# Shaping a minibinder for a winged helix protein

The target is a winged helix DNA-binding domain-containing protein from Actinomycetes.

Target sequence: MHQPVRFSIAAALSKTETMDFKDLRNTIQVSDSVLSKQLSHLEKAGYVTIKKGFVGKFPRTSVSLSADGQQAWEHHIATLRLIAGG

Starting binder sequence: MSRESRREFRAKVRRDIRRFKREHPEKAPMLLYKHAEKLLKLLAKKGKSKADEEEIDQLKIIVSVNLDLFEEMAAAQ

Backbone model:
């Protein structure tokens, strides 16, 4: 987790099983293009699952942390706690 | 930093972070990230000054308190 935006995405998804793209964007307050780019990086790394579909005629994109993503997040948090001494 | 000063600082940090999370919940993960990043950069630094060592001590407390609060909020979900 080297980017502040990716950290914020993982933190939000660690609390919620699934978030749609617009809710995630509003939660971390970034542009569509920034979020889309960062989600693409996380998906390529295997850390998020992106599901694209429709609600009626309107496209809808939802995002969740993969099992690998959740484990990586938990490992990162545990590492930070060890470095901080507790 | 003395044991008493450390305890007082930790209590102040906890109050400050709780207030920040209440007022700016969307920025709360960023706060943890930025303090953790600074801590890691200082830990990797060669030739640390006395001020660097004091800041490391403070950042360890700040990150530890933030992690406690972050996990408390996650458990409440």
């Amino acid at each position: 987790m080297h980017q502040p935006v990716r950290f914020s995405i993982a933190a939000a998804l660690s609390k919620t099983e699934t978030m749609d793209f617009k809710d995630l964007r509003n939660t971390i307050q970034v542009s569509d293009s920034v979020l889309s780019k960062q989600l693409s990086h996380l998906e390529k790394a295997g850390y998020v699952t992106i599901k694209k579909g429709f609600v009626g005629k309107f496209p809808r994109t939802s995002v969740s942390l993969s099992a690998d993503g959740q484990q990586a997040w938990e490992h990162h948090i545990a590492t930070l706690r060890l470095i901080a001494g507790g | 930093m003395s044991r008493e000063s450390r305890r007082e600082f930790r209590a102040k940090v906890r109050r400050d972070i709780r207030r920040f999370k209440r007022e700016h919940p969307e920025k709360a993960p960023m706060l943890l990230y930025k303090h953790a990043e600074k801590l890691l950069k200082l830990l990797a630094k060669k030739g640390k000054s006395k001020a660097d060592e004091e800041e490391i001590d403070q950042l360890k407390i700040i990150v530890s308190v933030n992690l406690d609060l972050f996990e408390e909020m996650a458990a409440a979900q």

Every complex described here is a computed model, and every binding outcome is a prediction rather than a measurement.

## Helix 3 and the binder's tail

Round 1 mutates the binder from S to Q at position 64, L to M at position 67 and D to E at position 68. Predicted binding is greatly reduced, so the starting design remains the baseline. There, binder L67 rests against target I77, L80 and R81, binder D68 forms a salt bridge with that arginine, and binder S64 only grazes the surface. The variant cannot be placed reliably on the target, and no single mutation can be blamed.

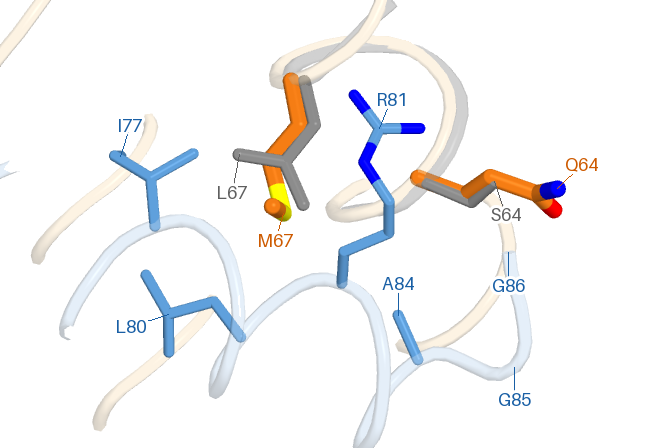
Binder L to M at position 67 and S to Q at position 64, with old side chains gray, new ones orange, and target residues, including I77, L80, R81 and A84, blue. Only one of the repeated predictions is pictured each time, with dashes for its possible hydrogen bonds; the text follows the consensus of the predictions, so the two can differ.

Round 2 changes Q to R at position 77, leaving predicted binding essentially unchanged. The binder's terminal glutamine only brushes target K15 and the arginine finds no lasting partner, so little appears to be at stake. The baseline stays.

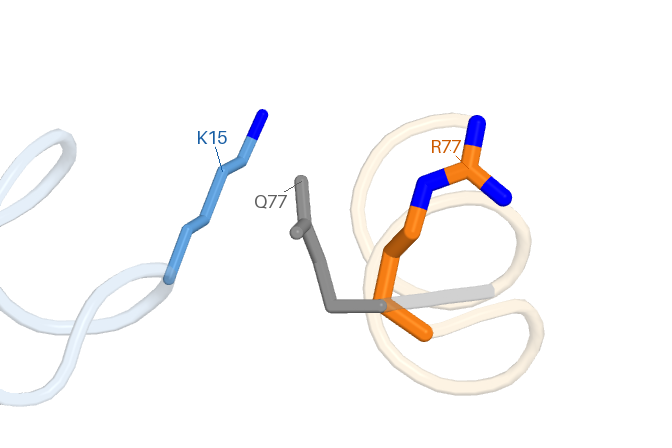
Binder Q to R at position 77, with target K15.

Round 3 combines L to N at position 32, F to K at position 70 and Q to N at position 77. Predicted binding falls sharply, and the set is dropped. In the baseline, binder L32 on helix 2 meets target F7, while binder F70 lies against target A11, K15 and W73. Making both hydrophobic side chains polar plausibly spoils this packing, though the variant yields no dependable complex to inspect.

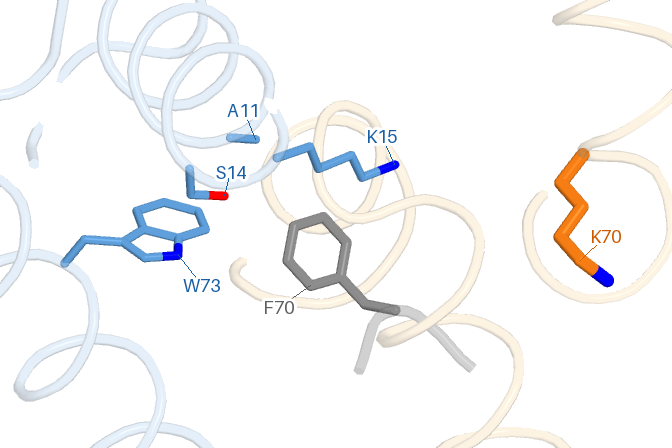
Binder F to K at position 70, overlaid on the baseline pose, with target A11, S14, K15 and W73.

In round 4, L to D at position 67 greatly reduces predicted binding and is rejected. The leucine fits against target I77, L80 and R81, whereas the aspartate variant has no well-defined placement. Despite the nearby arginine, this site seems to need hydrocarbon bulk, and burying a carboxylate is generally costly.

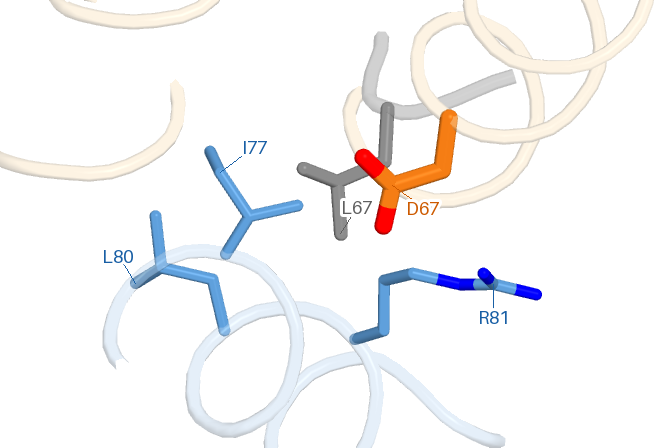
Binder L to D at position 67, with target I77, L80 and R81.

## Around target I83 and A84

Round 5 brings L to F at position 39, K to E at position 60 and D to N at position 68. Predicted binding is reduced, and the baseline holds. Beforehand, binder L39 on helix 2 touches target I83, while binder K60 and D68 on helix 3 engage target A84 and R81, respectively. Asparagine lacks the charge for a salt bridge, but with the variant's placement uncertain, any of the mutations could be responsible.

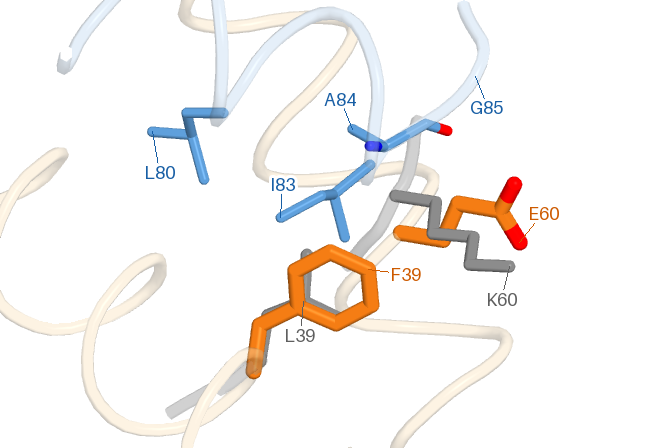
Binder L to F at position 39 and K to E at position 60, with target L80, I83, A84 and G85.

Round 6 tests L to F at position 39 alone, and predicted binding is again reduced. No reliable complex emerges, perhaps because a rigid ring fits poorly where leucine meets target I83. Leucine stays.

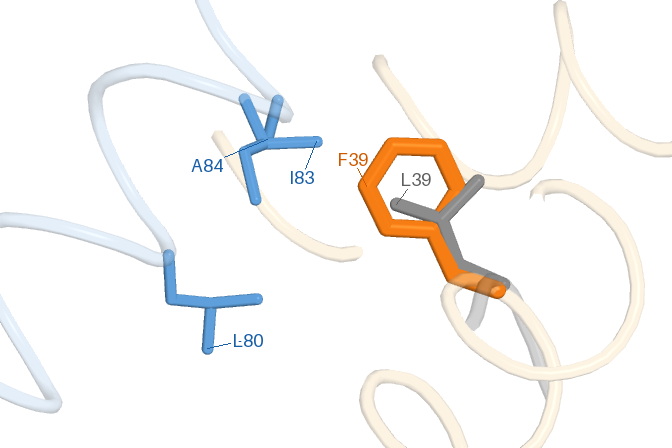
Binder L to F at position 39, with target L80, I83 and A84.

With L to I at position 43, round 7 leaves predicted binding about level. Either isomer on helix 2 only skims target I83, which may be why branching matters little. The mutation is not kept.

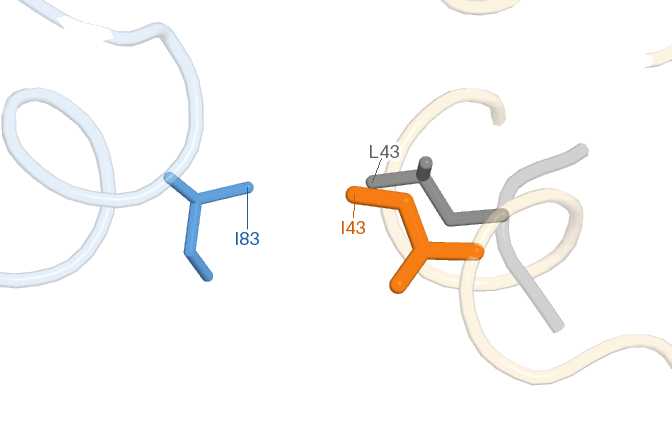
Binder L to I at position 43, with target I83.

## The interface margins and helix 1

Round 8 joins E to R at position 8, M to E at position 30 and F to L at position 70. Predicted binding is roughly unchanged, and none is adopted. Binder position 8 has no stable target contact either way. Binder M30 leans on target P4, which glutamate scarcely reaches, and leucine trades the packing of binder F70 for a faint touch on target I77. These contacts may be dispensable, or opposing effects may cancel.

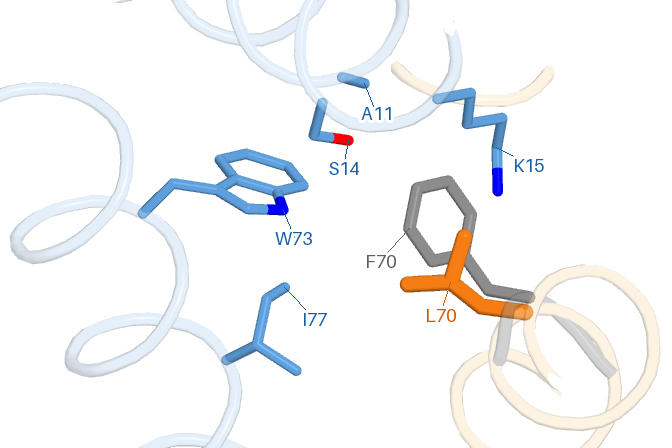
Binder F to L at position 70, with target A11, S14, K15, W73 and I77.

Round 9 changes K to M at position 21 and improves predicted binding, setting a new baseline. Neither residue on helix 1 steadily touches the target. Elsewhere, binder L67 loses a backbone hydrogen bond to target R81, and binder F70 loses its packing against target K15. The contacts do not explain the gain.

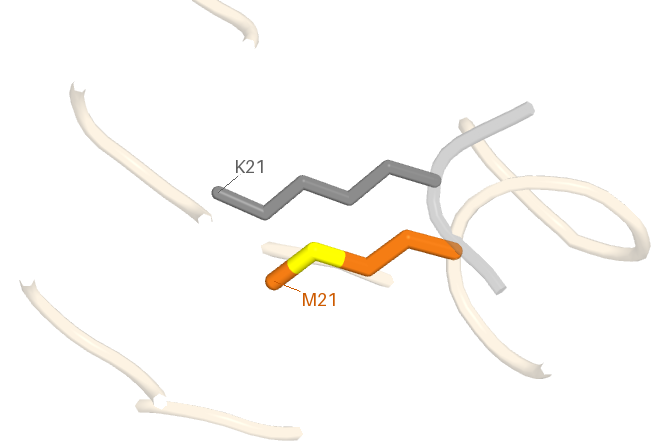
Binder K to M at position 21, with no target residue near enough to draw.

## Helix 2 and target Q29

In round 10, E to H at position 26 makes no appreciable difference to predicted binding. Histidine keeps the glutamate's contact with target Q29 and adds a hydrogen bond to it. Such a bond to a loop residue may merely replace one with water. The baseline is retained.

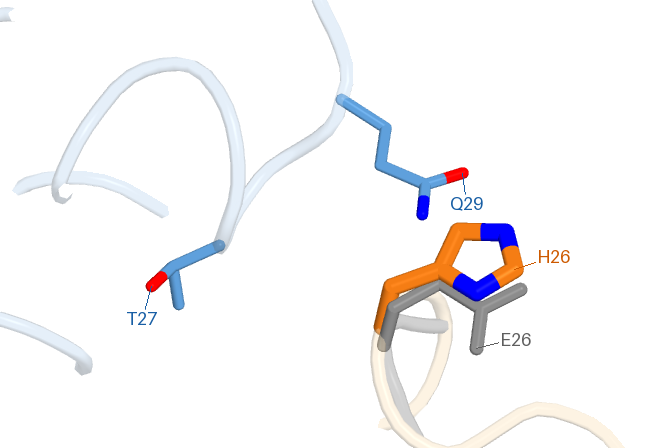
Binder E to H at position 26, with target T27 and Q29.

Round 11 repeats E to H at position 26 alongside K to N at position 34 and A to S at position 36. Predicted binding is improved, and all three enter the baseline. Binder H26 again hydrogen-bonds to target Q29, binder position 34 remains without a steady partner, and binder S36 sits against target L80 as alanine does. Since histidine alone is neutral, the gain probably involves one or both of the other mutations, though their contacts show no reason.

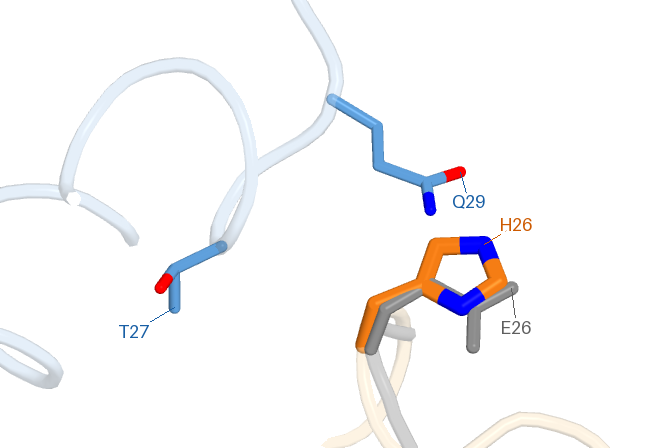
Binder E to H at position 26, beside target T27 and Q29.

Round 12 reverts H to E at position 26, and predicted binding holds steady. The hydrogen bond to target Q29 disappears while the packing persists, further suggesting that the bond contributes little. The baseline keeps H26.

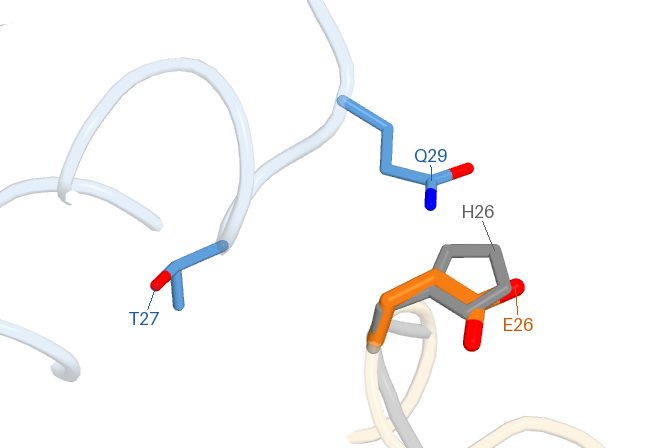
Binder H to E at position 26, with target T27 and Q29.

## Near the two ends of the target chain

Round 13 changes S to Y at position 64, with predicted binding much the same. Where serine on helix 3 hardly reaches the target, tyrosine lies against target A84 and G85, and binder L67 regains its backbone hydrogen bond to target R81. The added contact brings no evident benefit, and serine stays.

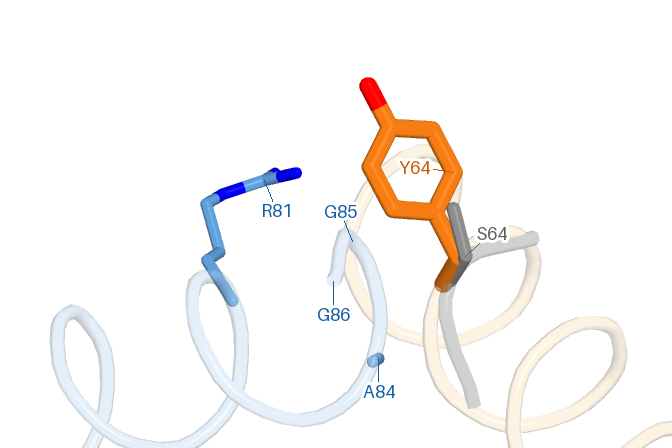
Binder S to Y at position 64, with target R81, A84, G85 and G86.

Round 14 makes M to E at position 30 on its own. Predicted binding improves, and the variant becomes the baseline. Methionine's packing against target P4 gives way to a glancing contact with target S8. Glutamate may suit a partly exposed site on helix 2, but the contacts cannot establish this. In round 8, the accompanying mutations or the earlier baseline may mask its benefit.

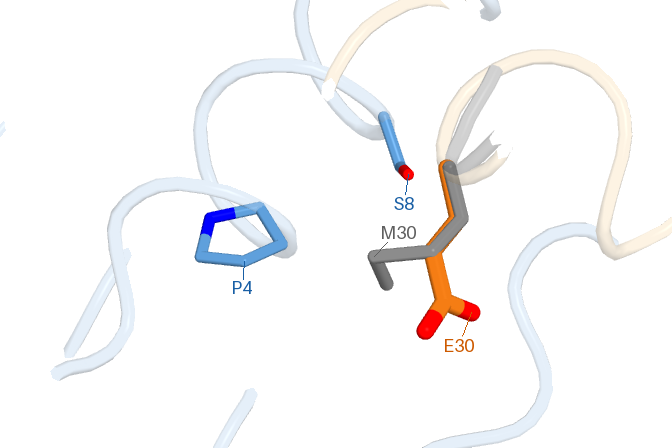
Binder M to E at position 30, with target P4 and S8.

## Helix 1 and the central contact face

In round 15, R to L at position 22 leaves predicted binding effectively unchanged and is not carried forward. Neither side chain at this helix 1 site engages the target consistently.

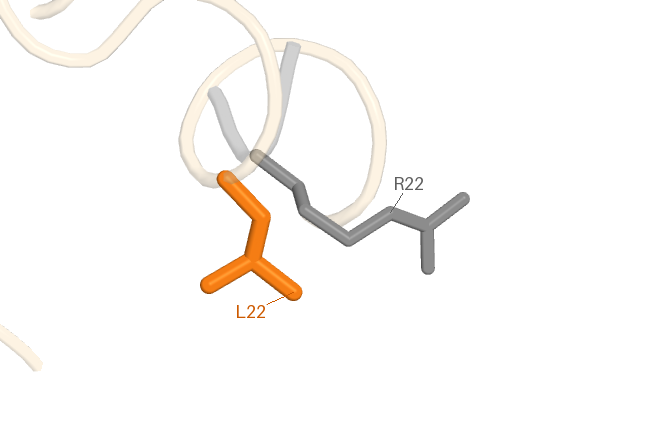
Binder R to L at position 22, with no target residue near enough to draw.

Round 16 combines P to G at position 29, L to F at position 40 and K to Q at position 60. Predicted binding is reduced, so the baseline stands. Binder P29 nestles against target F7, S8 and A11, a fit that glycine largely loses. Other contacts grow: binder F40 presses on target L80 and I83, which leucine only brushes, and binder Q60 keeps the contact with target A84 while hydrogen-bonding to the backbone of target I83. Binder H26, L43 and F70 also gain packing. Losing proline may outweigh these additions, but its effect is not isolated.

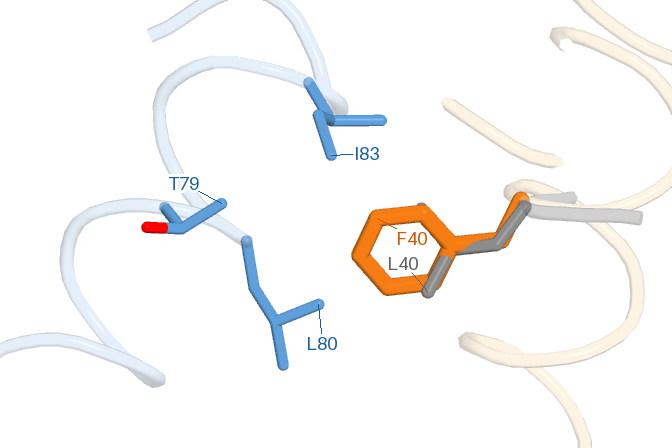
Binder L to F at position 40, with target T79, L80 and I83.

## The interface as a whole

The best design is the baseline from round 14, carrying M21, H26, E30, N34 and S36. Its predicted binding is greatly improved over the start, and its interface is modelled with confidence.

Final binder sequence: MSRESRREFRAKVRRDIRRFMREHPHKAPELLYNHSEKLLKLLAKKGKSKADEEEIDQLKIIVSVNLDLFEEMAAAQ

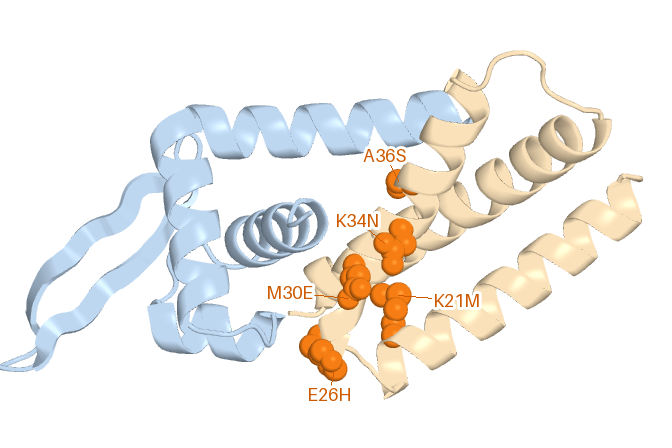
The final complex, with the target pale blue, the binder pale orange and side chains that differ from the start as orange spheres.

The predictions favor a largely nonpolar face on binder helices 2 and 3. Binder P29, L32 and Y33 gather around target F7, and binder F70 covers target A11 and W73. Binder S36, L39, K60, V63 and L67 line the target helix from I77 to A84, while acidic binder D68 and E71 pair with target R81.

The clearest preferences are for leucine over aspartate at binder position 67, leucine over phenylalanine at 39, glutamate over methionine at 30 and, away from the interface, methionine over lysine at 21. Binder N34 and S36 are supported only as a pair. Combined mutations suggest, less firmly, avoiding glycine at 29, polar residues at 32 and 70, and loss of the charge at 68. Overall, the predictions favor preserving the close nonpolar fit, and give little reward for extra hydrogen bonds or bulk at its edges.